Designing a minibinder for a YgjP-like metallopeptidase domain-containing protein from Bacillota

Target sequence: MFGNLDTVPELLKNYQYKTGEKHKFLGDYYRLLVSESPTTGVMINNNSMVLNVQDTQSIQHKEFVLDMWYREQAREVFVEAMATAIVKAAPYQVSFPDLKIYRLDNRWGSCSPKSQKVILNLELIKTPKECIEYIALHEMLHFRFPNHNLSFYGALSTLMSDWKEREDMLNRKYRLT

Starting binder, the first template: MSKLEKAQLAREKFVQSIYNDALSEVKLAFDKGDHKATIKATTSFKDSMEYAMSDEFTDRFISKEIKKLKDEDNQ

Computed backbone of the complex, before any changes:
């Protein structure tokens, strides 16, 4: 049903950024391959995440390079998820909000209707695209349904019938804390 | 020096190293005459420095560095 269970919440993991270490991207595990290179960056190669850094001994530099790559991926993937969510939410006349990407400690996203902003947690980039789409839609629906009541869940269920499965995945397999 | 002052100094050194690494990448692309790679490296330089100087990165770096210093005192 689910792949390998990971009992340590993501925000509590103590990564060492060594070759062979498992890192998540879009719901899959990739084995880190650390390589010395004058050109820093990350690329996916089959089941490997190739981390190119100038100093392979610096945990802090390896972390920084990987974090910048996650942010670069998130900018593209989250905008796509927001676009999908807006198309689904079109009957409720939700306009495209300003998207912000931050690491949040205890939630996957938030909505600020007054400022027309949605915040998506950067850690979503490690979860399947269907979970990212769920959170994007969830936060956008708050522009019309500010509270988690029958109207909110009714709209959510109409627009995304499997939303409970996606939420369960986030709460169990990909939990933050 | 306090743990906070030590952490702030460590951050300053780290940010300088990010700057030096990013600049070396731009110089490498420029010296090859690769215009497209030079533009890409310059954009990456800008993005890296914006993040490294951000409150989000600064707060996380300082917090981790203070924890590291506290753990070292327990050895």
């Amino acid at each position: 049903m689910f792949g390998n269970l990971d009992t340590v919440p993501e925000l509590l993991k103590n990564y060492q950024y060594k070759t062979g270490e498992k890192h998540k991207f879009l719901g899959d595990y990739y084995r880190l391959l650390v390589s010395e290179s004058p050109t820093t960056g990350v690329m996916i190669n089959n089941n490997s995440m190739v981390l190119n850094v100038q100093d392979t001994q610096s945990i802090q530099h390896k972390e920084f390079v990987l974090d910048m790559w996650y942010r670069e991926q998130a900018r593209e993937v989250f905008v796509e998820a927001m676009a999908t969510a807006i198309v689904k939410a079109a009957p409720y006349q939700v306009s495209f909000p300003d998207l912000k990407i931050y690491r949040l400690d205890n939630r996957w996203g938030s909505c600020s209707p007054k400022s027309q902003k949605v915040i998506l947690n950067l850690e979503l980039i490690k979860t399947p695209k269907e979970c990212i789409e769920y959170i994007a839609l969830h936060e956008m629906l708050h522009f019309r349904f500010p509270n988690h009541n029958l109207s909110f869940y009714g709209a959510l269920s109409t627009l995304m019938s499997d939303w409970k499965e996606r939420e369960d995945m986030l709460n169990r397999k990909y939990r933050l804390t | 020096m306090s743990k906070l002052e030590k952490a702030q100094l460590a951050r300053e050194k780290f940010v300088q190293s990010i700057y030096n690494d990013a600049l070396s990448e731009v110089k490498l692309a420029f010296d090859k005459g690769d215009h497209k790679a030079t533009i890409k490296a310059t954009t990456s330089f800008k993005d890296s420095m914006e993040y490294a100087m951000s409150d989000e990165f600064t707060d996380r770096f300082i917090s981790k560095e203070i924890k590291k210093l506290k753990d070292e005192d327990n050895q």

All structures and binding outcomes here are computational estimates, and none has been measured.

1. Binder Tyr51 lies against target Phe64, Met68 and Arg71 and hydrogen-bonds to Asp67, while binder Phe57 also touches Phe64. What do p.Tyr51Trp and p.Phe57Trp do? Prediction: The mutant ranks about level, and the template stays. Trp51 keeps the packing without the hydrogen bond, and Trp57 adds target Glu63, so gains and losses may cancel.

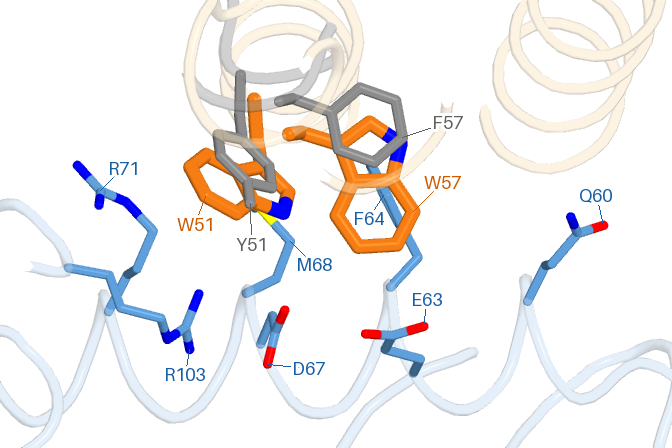
Replacements p.Tyr51Trp and p.Phe57Trp (old side chains gray, new orange) near target Glu63, Phe64 and Asp67 (blue). These views use one predicted model apiece and draw its polar contacts as dashes; a bond that most other predictions lack is treated as absent in the text.

2. Binder Leu28 touches target Pro38, and binder Glu65 hydrogen-bonds to target Gln60. How do p.Leu28Met and p.Glu65Tyr fare? Prediction: The ranking hardly moves, and neither is kept. Met28 still meets Pro38, while Tyr65 finds no lasting partner, suggesting that the Gln60 bond is dispensable.

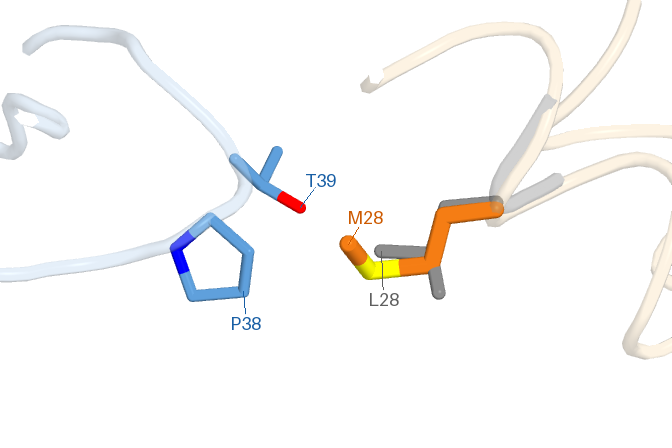
Replacement p.Leu28Met beside target Pro38 and Thr39.

3. Binder Ser44 has no stable target contact, and binder Lys64 forms a salt bridge with target Glu63. What follows from p.Ser44Tyr and p.Lys64Arg? Prediction: This mutant ranks higher and becomes the template. Arg64 keeps the bridge, and binder Tyr44 and Ser48 now touch target Met68. Covering that nonpolar side chain may help, though neither replacement is tested alone.

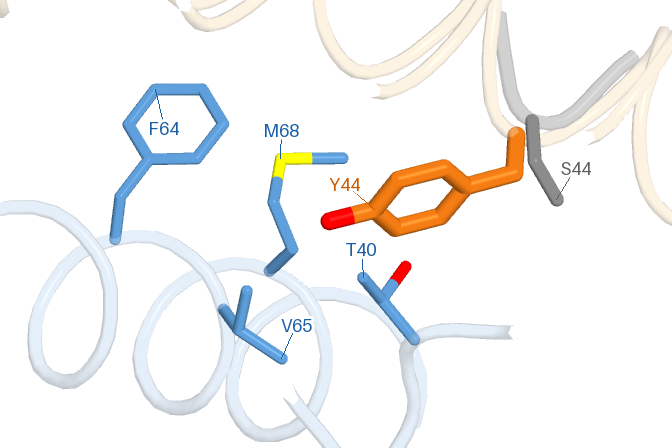
Replacement p.Ser44Tyr near target Phe64 and Met68.

4. Binder Arg60 pairs with target Glu63 and rests against the like-charged target Arg103; binder Glu65 bonds to target Gln60. What about p.Arg60Lys with p.Glu65Arg? Prediction: The pair comes out far behind the template. Arg65 retains the bond, but Lys60 loses the bridge and packing while staying near Arg103, perhaps leaving repulsion uncompensated.

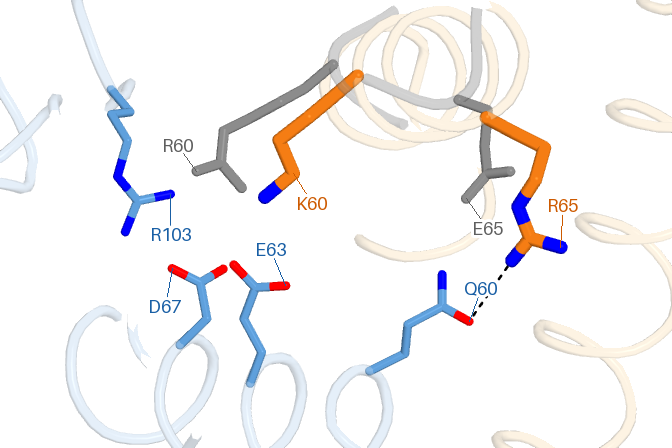
Replacements p.Arg60Lys and p.Glu65Arg with target Gln60, Glu63 and Arg103.

5. Ala52, in the binder's second helix, touches target Phe64. How does the larger side chain of p.Ala52Leu fare? Prediction: By the model, the mutant is more likely to bind, and it becomes the template. Leu52 probably covers the aromatic ring more fully. Nearby packing also changes: binder Ile18 gains target His61, while binder Phe57 leaves Phe64.

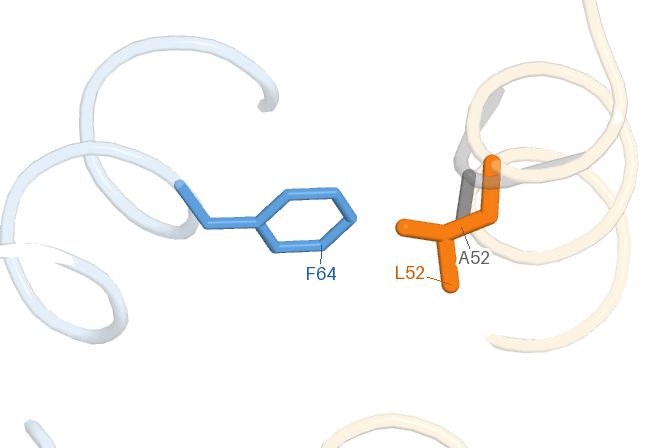
Replacement p.Ala52Leu beside target Phe64.

6. Glu25, in the binder's first helix, touches target Thr39 and hydrogen-bonds to Thr40. What happens when p.Glu25Lys reverses its charge? Prediction: It ranks far lower than the template. Lys25 makes the same contacts, so these do not explain the drop. Indirect changes, such as binder Leu28 leaving target Pro38, may contribute.

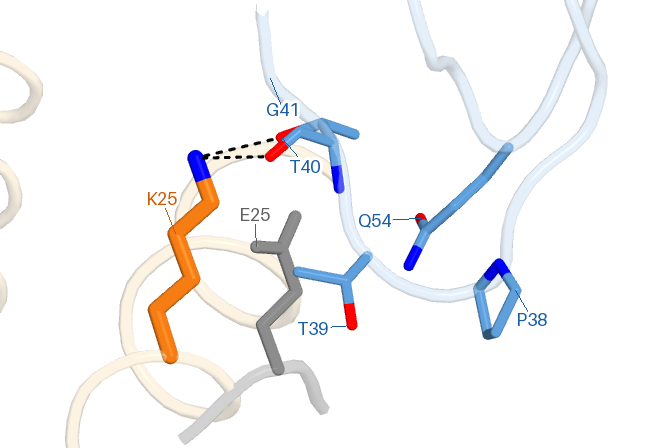
Replacement p.Glu25Lys near target Pro38, Thr39 and Thr40.

7. Binder Ser17 hydrogen-bonds to target His61, as binder Glu25 does to target Thr40. Where do p.Ser17Pro and p.Glu25Met lead? Prediction: The mutant underperforms heavily in silico and is dropped. Pro17 only grazes His61, Met25 packs without hydrogen bonds, and binder Phe14 loses target His61 and Phe64. Proline may distort the first helix, but the two effects cannot be separated.

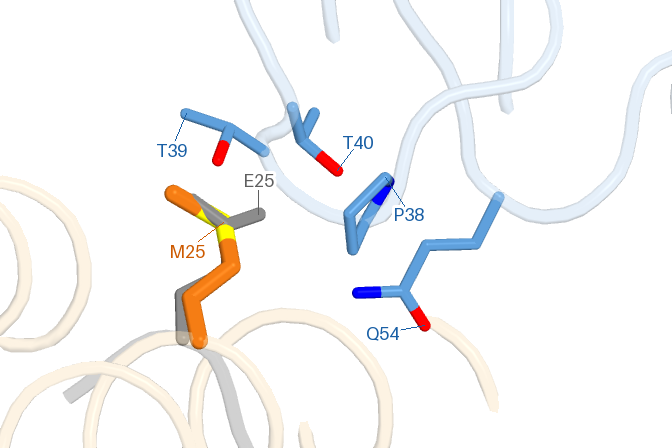
Replacement p.Glu25Met near target Thr39, Thr40 and Gln54.

8. Binder Asn20 has no regular target partner. Glu56, in the third helix, bridges to target Arg71, touches Tyr102 and bonds to the Arg103 backbone. What do p.Asn20Thr and p.Glu56Tyr bring? Prediction: The mutant comes out far ahead and is the new template. Thr20 remains unengaged, while Tyr56 lies against target Leu11 and Arg103. The binder shifts, bringing its Asp47 and Glu50 to target Arg71 and its Tyr44 to target Phe64. This reseating plausibly underlies the gain.

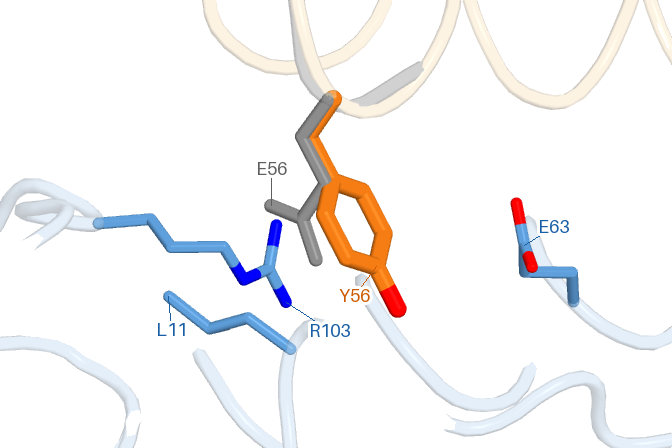
Replacement p.Glu56Tyr near target Leu11 and Arg103, with the old binder overlaid on the new pose.

9. Binder Tyr51 now bonds to target Glu63 and touches Phe64, Asp67 and Met68. Binder Arg64 engages target Glu63, Ile59 and the Tyr15 backbone. How do p.Tyr51His and p.Arg64Gln compare? Prediction: They rank far below the template. His51 keeps the packing but loses the bond, and Gln64 makes only glancing contact. These shorter side chains probably leave Glu63 poorly paired.

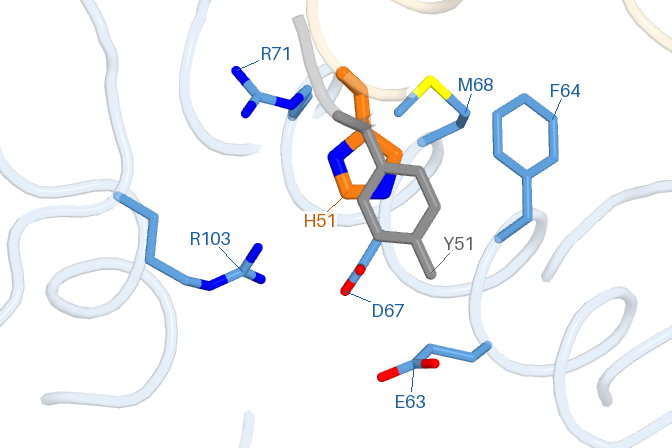
Replacement p.Tyr51His with target Glu63, Phe64, Asp67 and Met68.

10. Ser48, in the binder's second helix, sits against target Phe64. What does p.Ser48Asp change? Prediction: The model finds this mutant far less likely to bind than the template. It yields no reliable arrangement, so new contacts are unknown. A larger, charged group may be costly to bury against an aromatic ring.

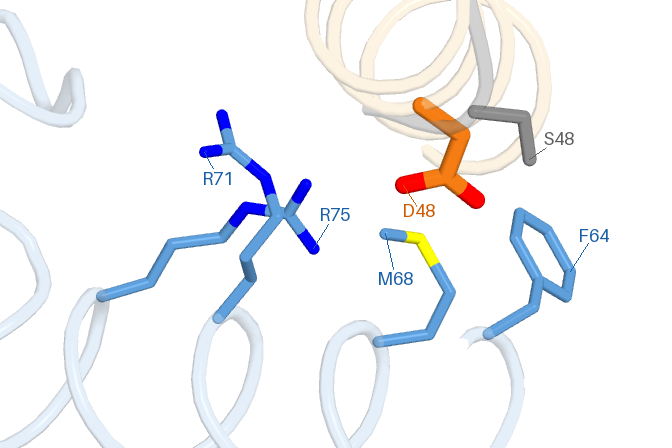
Replacement p.Ser48Asp with target Phe64, Met68 and Arg71.

11. Binder Tyr56 rests on target Leu11 and Arg103. What is the effect of p.Tyr56Gln? Prediction: The template greatly outperforms it in silico. Gln56 touches Arg103 and bonds to its backbone but misses Leu11, and binder Asp47 and Glu50 lose target Arg71. This single replacement suggests that the ring supports the shifted arrangement.

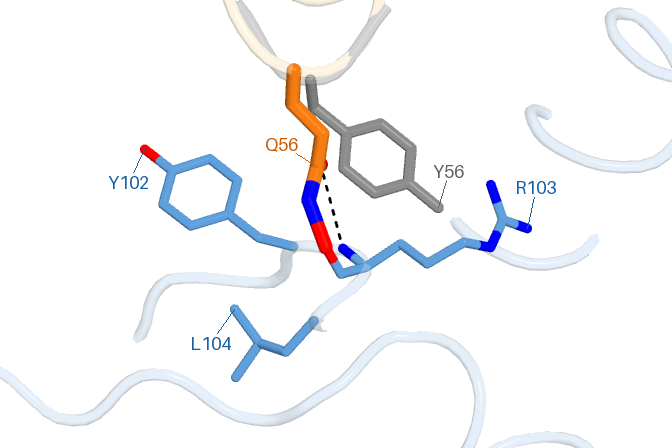
Replacement p.Tyr56Gln near target Tyr102 and Arg103, with the old binder overlaid on the new pose.

12. Binder Arg64 reaches target Tyr15, Ile59 and Glu63, whereas binder Glu65 just brushes target Gln60. What comes of p.Arg64His and p.Glu65Leu? Prediction: The mutant falls far behind the template. His64 touches Ile59 and bonds to Gln60, and Leu65 has no persistent contact. Losing arginine's salt bridge and backbone bond is the likely cost.

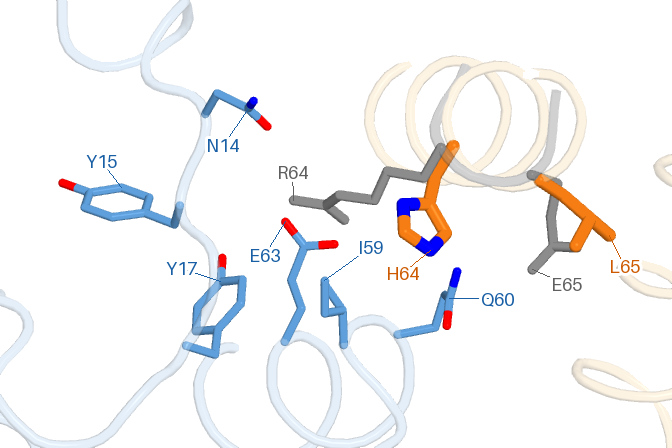
Replacements p.Arg64His and p.Glu65Leu near target Tyr15, Ile59, Gln60 and Glu63.

13. With binder Ser48 against target Phe64 and binder Arg64 bridging to target Glu63, how do p.Ser48Asn and p.Arg64Phe rank? Prediction: Far lower, so the template stays. The model cannot place this mutant with confidence. Asparagine may crowd the target's ring, and phenylalanine cannot form a salt bridge; either could matter.

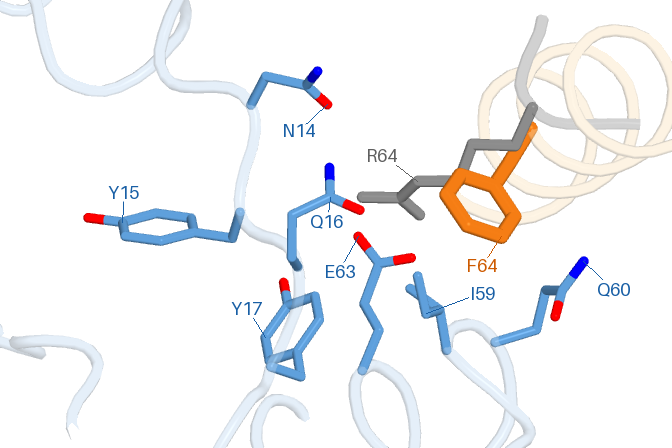
Replacement p.Arg64Phe with target Tyr15, Ile59 and Glu63.

14. Binder Glu50 pairs with target Arg71 and touches Tyr102, while binder Arg64 pairs with target Glu63. What if p.Glu50Met accompanies p.Arg64His? Prediction: Binding is far less likely by the model, and both are discarded. The binder sits differently, with Met50 disengaged and His64 bonded to target Glu76. The lost salt bridges probably help set the template's orientation.

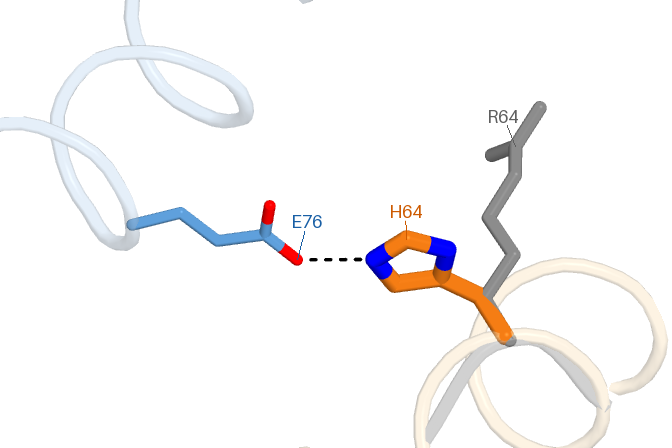
Replacement p.Arg64His beside target Glu76, with the old binder overlaid on the new pose.

15. Binder Tyr44 covers target Phe64 and Met68; binder Asp47 touches target Arg71 and bridges to Arg75. How do p.Tyr44Gln and p.Asp47Ser perform? Prediction: The mutant underperforms the template in silico. Gln44 scarcely reaches Met68 and Arg75, and Ser47 offers Arg75 only a hydrogen bond. Reduced packing and lost charge pairing may both contribute.

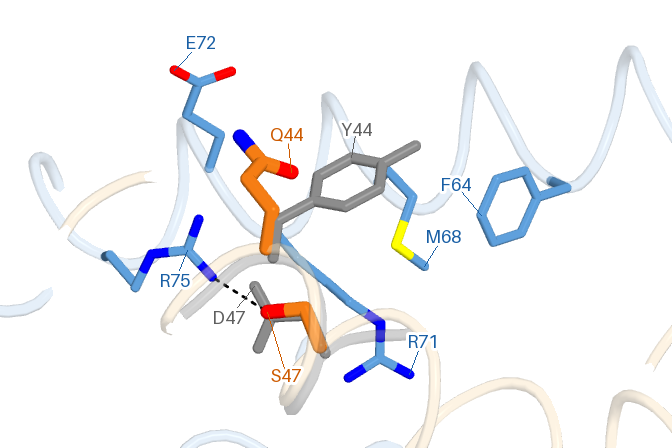
Replacements p.Tyr44Gln and p.Asp47Ser near target Phe64, Met68, Arg71 and Arg75.

16. Binder Ile18 touches target Phe64, and binder Glu50 meets target Arg71 and Tyr102. What results from p.Ile18Trp and p.Glu50Tyr? Prediction: The pair ranks far beneath the template. Trp18 adds target His61, and Tyr50 keeps both neighbors without the salt bridge. That loss may be responsible, or the added bulk, since binder Tyr56 also leaves target Leu11.

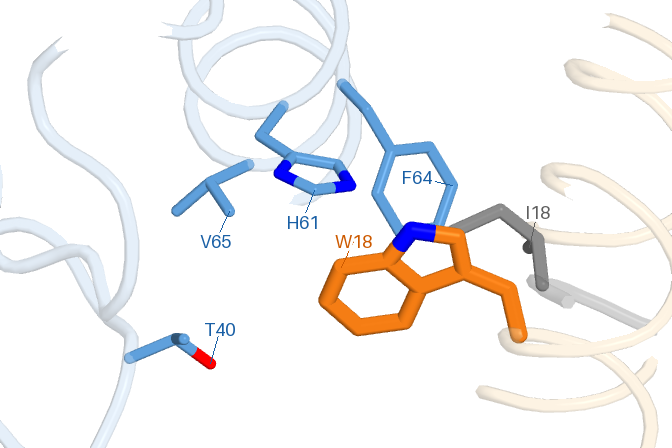
Replacement p.Ile18Trp near target His61 and Phe64.

The best design is mutant 8, carrying p.Asn20Thr, p.Ser44Tyr, p.Ala52Leu, p.Glu56Tyr and p.Lys64Arg. It comes out far ahead of the start in the prediction, with a confidently modelled interface.

Final sequence: MSKLEKAQLAREKFVQSIYTDALSEVKLAFDKGDHKATIKATTYFKDSMEYLMSDYFTDRFISREIKKLKDEDNQ

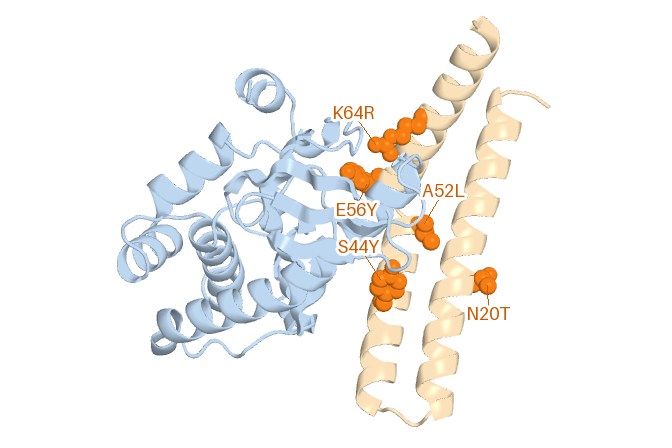
The final complex, with the target pale blue, the binder pale orange and side chains that differ from the start as orange spheres.

The predictions favor a binder that surrounds target Phe64 and Met68 with nonpolar and aromatic side chains, here Ile18, Tyr44 and Tyr51, beside a small Ser48. Binder Phe14 and Phe61 cover target Gln60, and an aromatic binder Tyr56 reaches target Leu11 and Arg103. Leucine is preferred to alanine at binder position 52, although its direct contact does not persist in the final arrangement.

Around this core, the predictions favor complementary charges: binder Asp47 and Glu50 for target Arg75 and Arg71, and binder Arg60 and Arg64 for target Glu63 and the loop backbone at Lys13 and Tyr15. On the binder, single replacements argue against Lys25, Asp48 and Gln56. Paired replacements argue, less directly, against proline in the first helix, shortening the interface arginines or neutralizing the acids at positions 47 and 50.